# Shaping a minibinder for a Mop domain

A proline set in a strand, where prolines are uncommon, marks this site on a Mop domain-containing protein from Hyphomicrobiales. Around it lie a glycine-rich loop, charged side chains and a hydrophobic patch.

Target sequence: MLDKTTPLFAQTHHYVSIFPARVLRHEPEAGLSTLFFAGGELRVPMVDAIVGTAIEVEIDARDVSIALSRPMDVSILNRLPGTIVELDFLPPPFTRARLSLGGARVDALITHESVERLALVEGLSAWAMIKTVAVSGRTLDPDAAPFPRQWPTSGRTSRAPR

Starting minibinder, 73 residues: MTREEVIEIVQEALEEIYDDDDLNFDFNYMQYLDENGKLDIDQLAKLLAALMPDKGVSEEEVKARLEEILDKQ

In silico complex, binder last:
């Protein structure tokens, strides 16, 4: 017996991408802030925090779409270039696609049909599309923030700091 | 432009502007390329200046340095 509160359809796969970021700038006239993380720049609803503040970002895989070319003429502000690094075929019709975006990884929950239609394969260049309104976050403890004001990268180190 | 080319330019600009021996670069460089695959100097300078606000270097200074480095290459 279906009760009135049970949805007629729902998927049970819950994938969330969680990563640290810092507030890079505010754009008050647009009501937006830009965050910086290992995957690039991310536009979000304006945060009540000063520039440099550490933010833990959370993005639901259901809110990530994939494009094969640079998205144009779309309402989606966050268009992050990357590479498909994993395709996990879940029970039909779902596929979890994992994209590498620079130093970060983001999951997208898509369909088997989309994988087939776009001929998605591991190693393929692709764009993660994430609506500004789909990004959530909370302030990190300054002591727990993995990113300093200067963003360290792996690969090259210069001499001791001044 | 390739990842290595972009990272090399950024590291050179940061070393000369900030004399910072501790910087690591592994960022999503493709976000800073235009549709022709060339470096978007305006966007990159805005990023680099914002990442090190306590150095007091303006976006314009970073942009000028990046342009100089690109002209030498």

All structures and binding outcomes here are predictions, with no measurements behind them.

A long binder loop, including Asn28 through Leu33, meets target Gly39, Glu41, Arg70 and Pro81. The binder's second helix lays Leu47 and Leu51 against target Leu24 and Phe36. In each step, a script mutates the reference, the best design so far.

## The long loop and its flanking helices

Q: How does predicted binding shift, if at all, with D21Q/F25H/Q43Y?

A: It shifts sharply downward, and no reliable pose emerges. Binder Asp21 and Phe25 have no stable contacts to lose, and Gln43 only grazes target Glu41, so the contacts leave this unexplained.

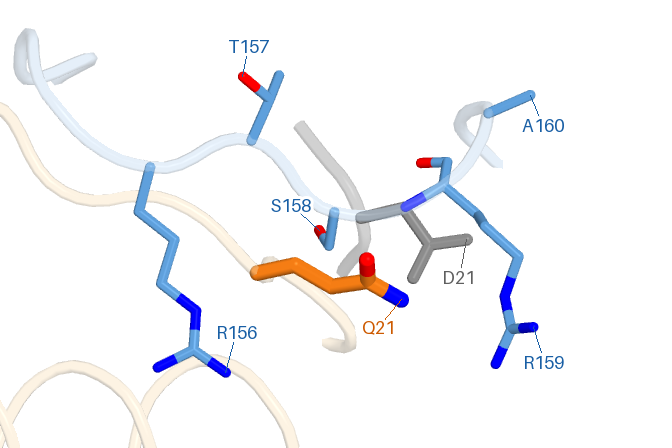
D21Q overlaid on the earlier pose near target Arg156 and Arg159, with the old side chain gray, the new one orange and target residues blue. Dashes in these pictures mark polar contacts in a single prediction; some don't hold up in repeat predictions, and the text doesn't count them.

Q: Is the binder improved by E15S/D21N?

A: It appears not; predicted binding barely changes. Neither position engages the target before or after, and their negative charges seem dispensable.

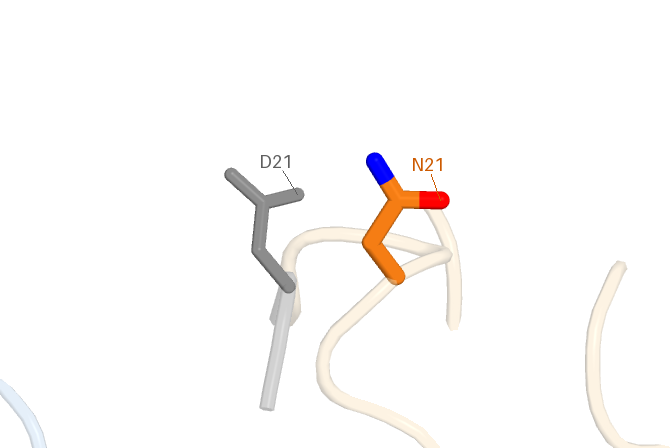
D21N, with the old binder overlaid on the new pose and no target residue close enough to draw.

Q: Is Q31L/L47F expected to bind more poorly than the reference?

A: Yes, far more poorly, without a dependable pose. Binder Gln31 lies against target Gly40, Glu41 and Pro81 and hydrogen-bonds to the Glu41 backbone, which a leucine side chain cannot do. Binder Leu47 rests on target Leu24 and Phe36, where phenylalanine may be too bulky. Either mutation could be responsible.

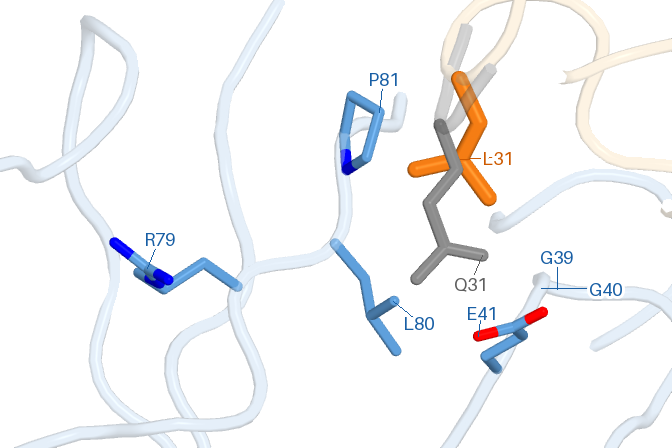
Q31L beside target Gly40, Glu41 and Pro81.

Q: Which way does Q31H/Y32L move predicted binding?

A: Steeply downward, leaving the pose uncertain. Binder Gln31 and Tyr32 both hydrogen-bond to target Glu41. Leucine lacks tyrosine's hydroxyl, and histidine's ring may fit poorly in glutamine's place, so disturbing both partners together is a plausible cause.

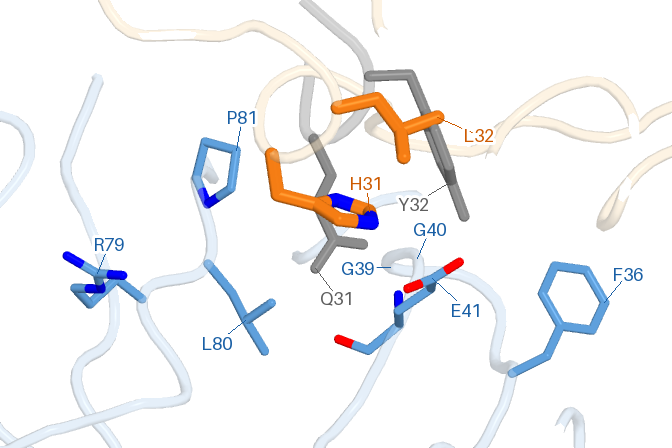
Q31H/Y32L near target Gly40, Glu41 and Pro81.

Q: Does E15R/Q31D improve the binder?

A: It appears not; predicted binding worsens greatly, with no trustworthy pose. Binder position 15 makes no lasting contact and has already tolerated serine. Suspicion therefore leans toward binder Asp31, which would replace a hydrogen-bond donor with a negative charge beside target Glu41.

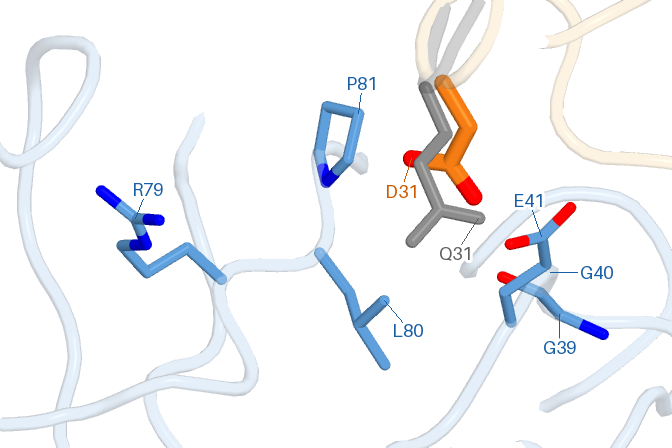
Q31D overlaid on the earlier pose, near target Glu41 and Pro81.

## Around the hydrophobic patch and the proline

Q: Is L23A/F25V/L51K a poorer binder in the model?

A: Yes, much poorer, and it has no convincing placement. Binder Leu51 covers target Leu24, Phe36 and Trp151, an unwelcoming surface for lysine's charge. Binder Leu23 and Phe25 make no persistent target contacts, though shrinking them might unsettle their own loop.

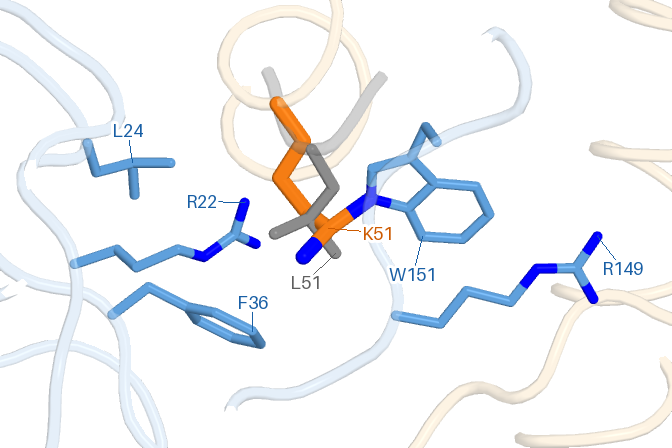
L51K facing target Leu24, Phe36 and Trp151.

Q: What happens to predicted binding with D21Q/L51Q?

A: It shifts downward. Binder Gln51 loses target Leu24 and only brushes Phe36, Arg149 and Trp151, while binder Gln21 skims target Trp151 and Arg156. The pose moves, separating binder Asn28 from target Leu101 and Gly102. Together with the lysine variant, this suggests that position 51 prefers a nonpolar side chain.

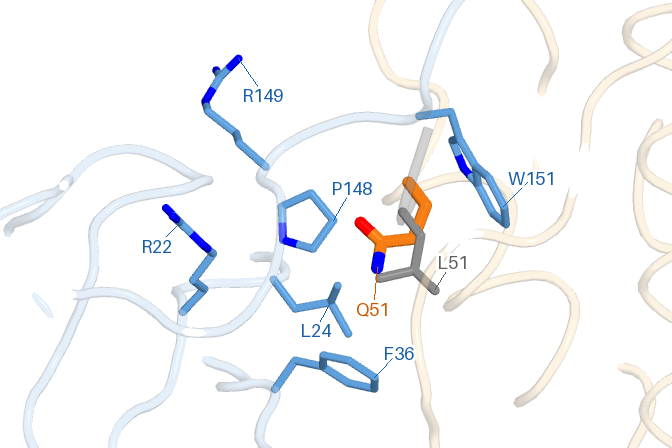
L51Q near target Leu24, Phe36, Arg149 and Trp151.

Q: Is the binder improved by D19G/M30R/A50G?

A: It appears so; predicted binding strengthens, and this becomes the reference. Binder Arg30 keeps methionine's contact with target Pro81 and adds a hydrogen bond to the Gly82 backbone, a natural job for a long chain with a polar tip. Binder Gly50 eases away from target Leu24, and position 19 stays uninvolved. In the shifted pose, binder Asn28 gains contact with target Pro81, binder Gln31 reaches target Leu80, and the binder's Asp34 backbone hydrogen-bonds to target Arg70. No single mutation can claim the gain.

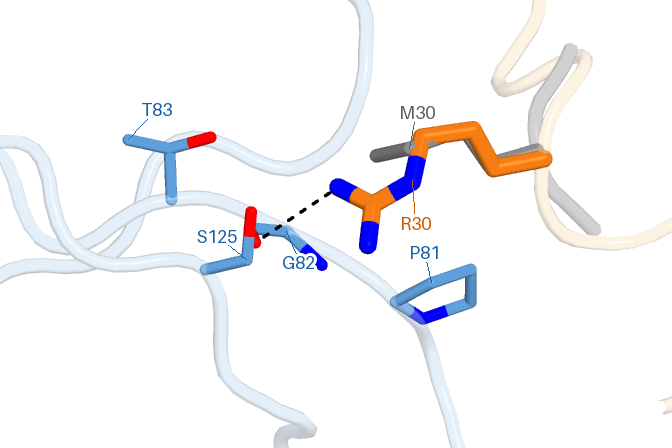
M30R beside target Pro81, Gly82 and Thr83.

## The charged rim

Q: Is R3Q/D20E predicted to bind more poorly than this reference?

A: No, it is about equivalent, and is not kept. Binder Asp20 forms a salt bridge with target Arg149 in the reference, whereas Glu20 merely grazes target Pro152. Binder position 3 stays clear, and binder Arg30 settles against target Gly82 as the pose shifts. The bridge seems expendable.

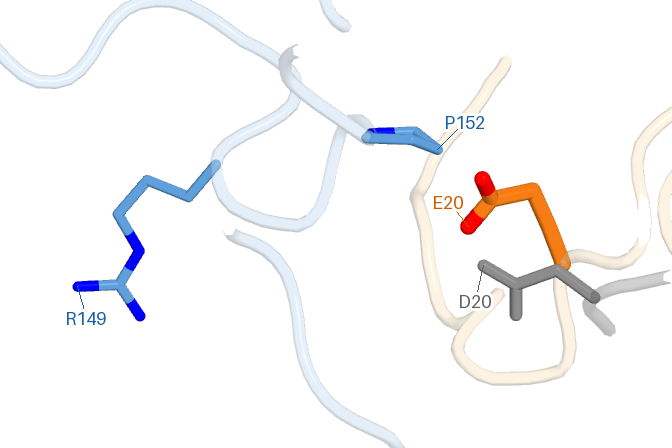
D20E near target Arg149 and Pro152.

Q: Does Q11K/D22E shift predicted binding?

A: Not appreciably, so the reference stands. Binder position 11 loses a faint contact with target Arg162, and position 22 trades glancing contacts with target Arg149 and Arg159 for a firmer one with Gly155. The pose moves, and binder Asp20's salt bridge again disappears without evident net cost.

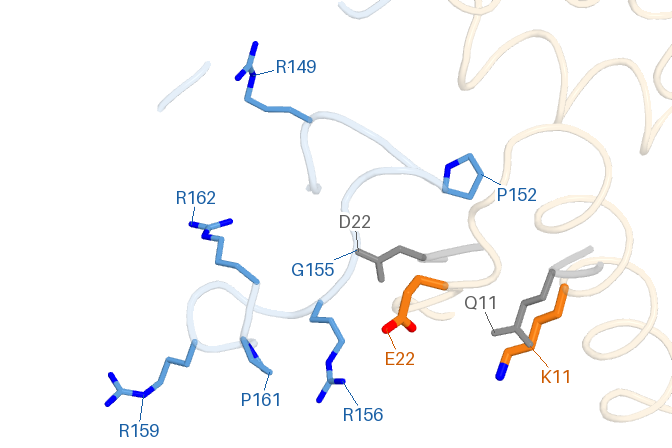
Q11K/D22E near target Arg149, Gly155, Arg159 and Arg162.

## Across the interface, from loop to second helix

Q: Is N28D/P53D an improvement?

A: It appears not; predicted binding falls a long way. Binder Asn28 hydrogen-bonds to the backbones of target Gly39 and Pro81 and nestles against Leu101 and Gly102. Asp28 retains only a contact with Pro81, probably because its carboxylate cannot donate hydrogen bonds to backbone carbonyls. The pose rearranges, and new contacts, including binder Asp53 with target Val51, do not compensate.

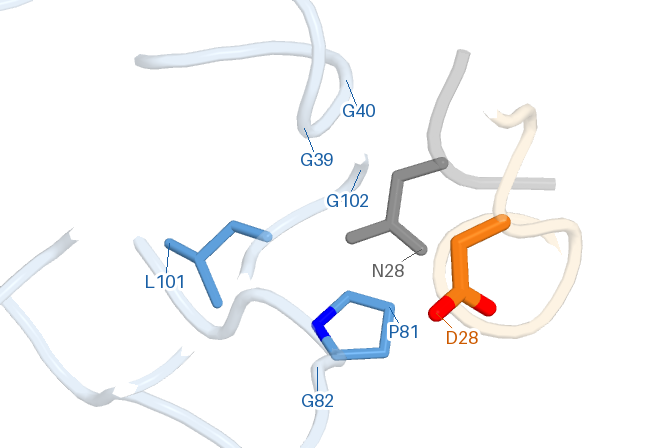
N28D among target Gly39, Pro81, Leu101 and Gly102.

Q: Is R30M/G50A/P53K expected to be a poorer binder?

A: Yes, poorer. Binder Met30 touches target Pro81 and Gly82 but cannot make arginine's hydrogen bond. Binder Ala50 returns to target Leu24, Lys53 brushes target Val51, and the shifted pose parts binder Gln31 from target Leu80. Since this reverses two earlier mutations, it supports Arg30, Gly50 or both, although Lys53 clouds the comparison.

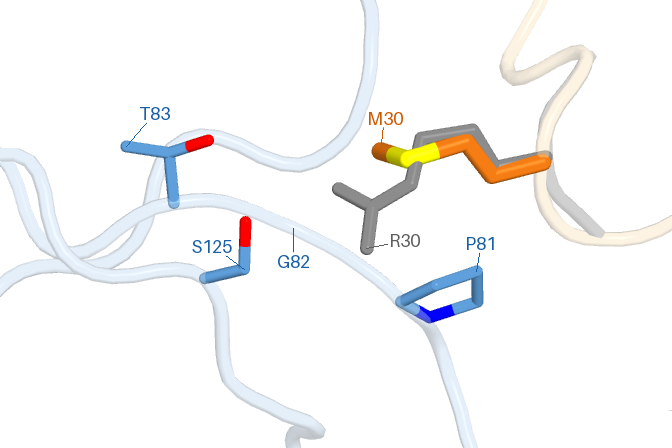
R30M beside target Pro81 and Gly82.

Q: How does predicted binding respond to N28T/D54M?

A: It drops heavily, and no credible pose remains. Binder Asp54 has no stable contact in the reference, which points toward position 28. Threonine, shorter and branched, probably cannot reproduce asparagine's link between target Gly39 and Pro81.

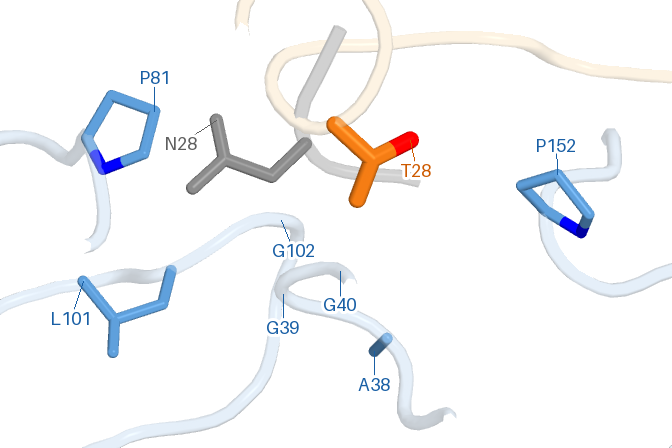
N28T near target Gly39, Pro81 and Gly102.

Q: Does F25Y/F27H make the binder better?

A: It appears not; predicted binding is far worse and the pose unresolved. In the reference, binder Phe25 leans on target Trp151, and binder Phe27 skims target Phe36, Ala38 and Gly102. Both mutations add polarity, which may suit these nonpolar surroundings poorly or disturb the loop's shape.

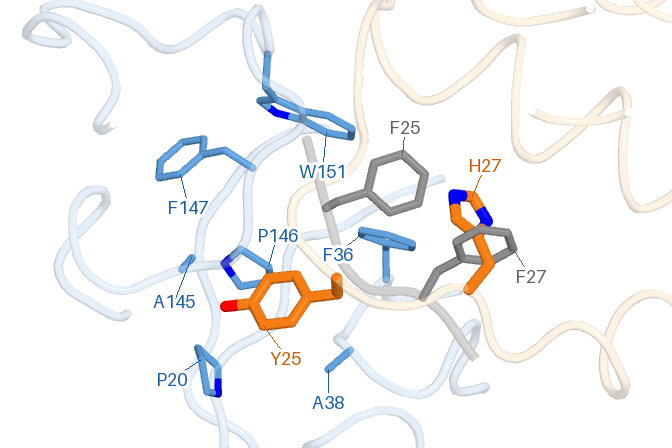
F25Y/F27H near target Phe36, Ala38 and Trp151.

Q: Is D22Q/G50K a poorer binder by prediction?

A: Yes, poorer. Binder Gln22 exchanges faint contacts with target arginines for one with Thr157, while binder Lys50 presses against target Leu24. The pose shifts and binder Asp20's salt bridge goes, though that loss seemed harmless earlier. Both variants that enlarge position 50 fare worse, hinting that a close approach matters here.

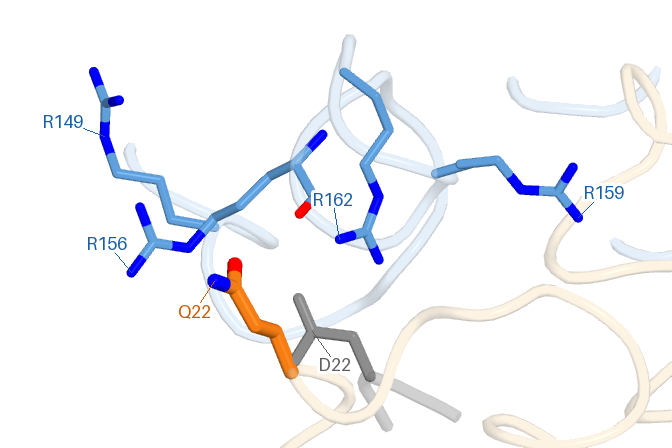
D22Q near target Arg149, Arg156 and Arg159.

Q: Where does Q31A/M52Y take predicted binding?

A: Upward, making this the reference. Binder Ala31 keeps only target Pro81, giving up glutamine's other contacts and its hydrogen bond. Binder Tyr52 lies against target Arg149, which methionine only grazed; aromatic rings often pair well with arginine. As the pose shifts, binder Arg30 gains contact with target Gly82, while binder Asn28 no longer rests on target Pro81 and binder Asp20 loses its bridge.

Gln31's hydrogen bond is thus dispensable here. Alanine may simply fit where leucine, histidine and aspartate would crowd or repel, but its effect cannot be separated from Tyr52's.

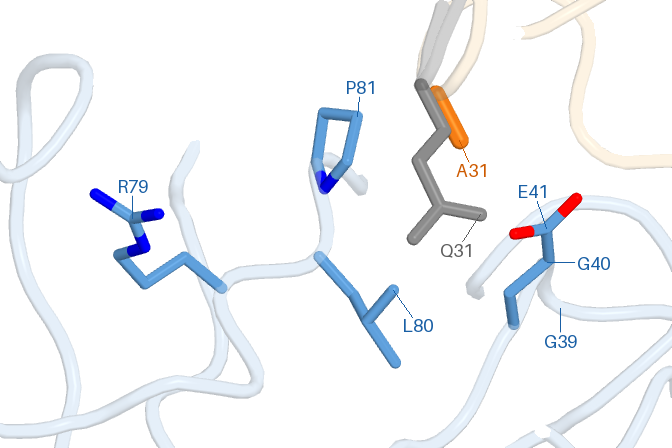
Q31A near target Gly40, Glu41 and Pro81.

Q: Is the binder improved by F27Y/Y52M?

A: It appears not; predicted binding worsens. Binder Tyr27 goes from brushing target Ala38 to lying against Phe36, Ala38 and Phe147. Binder Met52 leaves target Arg149 for Pro152 and Thr153, and the changed pose brings binder Leu23 to target Pro152. Broader contact does not guarantee a gain: losing the ring at 52, adding a hydroxyl at 27, or both may outweigh it.

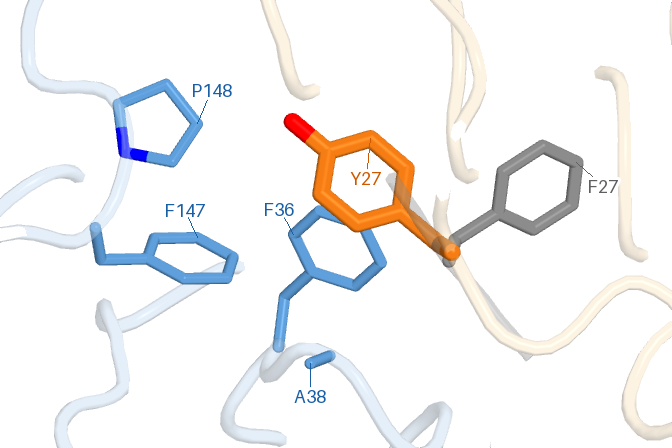
F27Y beside target Phe36, Ala38 and Phe147.

Q: Is D20E/D26P predicted to bind more poorly than the reference?

A: No, it binds better in the model and is kept. The pose shifts, and binder Pro26 sits against target Phe36 and Ala38, where aspartate only skimmed Ala38, Gly103 and Thr153. Proline offers nonpolar surface and may stiffen the loop. Binder Glu20 just grazes target Pro152, and D20E accompanied no change earlier, so Pro26 is the likelier contributor.

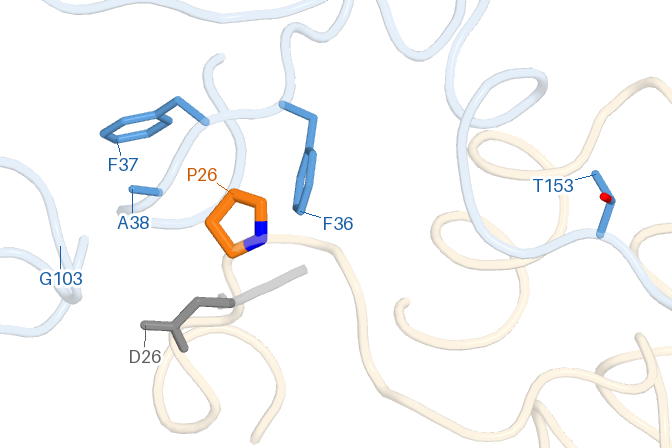
D26P beside target Phe36 and Ala38.

## The interface as a whole

The best design carries D19G/D20E/D26P/M30R/Q31A/A50G/M52Y. It is predicted to bind far better than the start, with a confidently modelled interface.

Final sequence: MTREEVIEIVQEALEEIYGEDDLNFPFNYRAYLDENGKLDIDQLAKLLAGLYPDKGVSEEEVKARLEEILDKQ

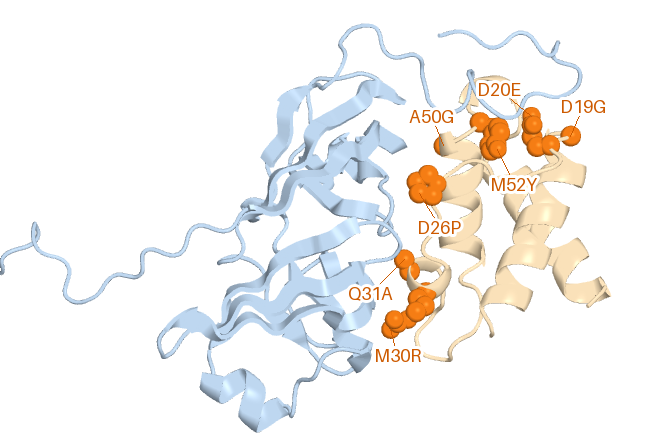
The final complex, with the target pale blue, the binder pale orange and side chains that differ from the start as orange spheres.

The predictions favor nonpolar cover for the target's hydrophobic patch: binder Leu47 and Leu51 over Leu24 and Phe36, with binder Phe25 and Pro26 also meeting Phe36. They favor hydrogen-bond donors toward the target backbone, with binder Asn28 reaching Gly39 and Pro81, and binder Arg30 reaching Gly82. Binder Tyr32 pairs with target Glu41, and the backbone of binder Leu33 and Asp34 meets target Arg70.

Small residues appear to suit binder positions 31 and 50, and tyrosine position 52. In the final pose that ring rests on target Pro152, while binder Asp54 forms a salt bridge with target Arg149.

The predictions discourage replacing binder Asn28, adding polarity at 25, 27 or 51, putting an acid or a bulky substitute at 31, and enlarging 50. Because mutations always come in groups, each of these preferences remains an inference.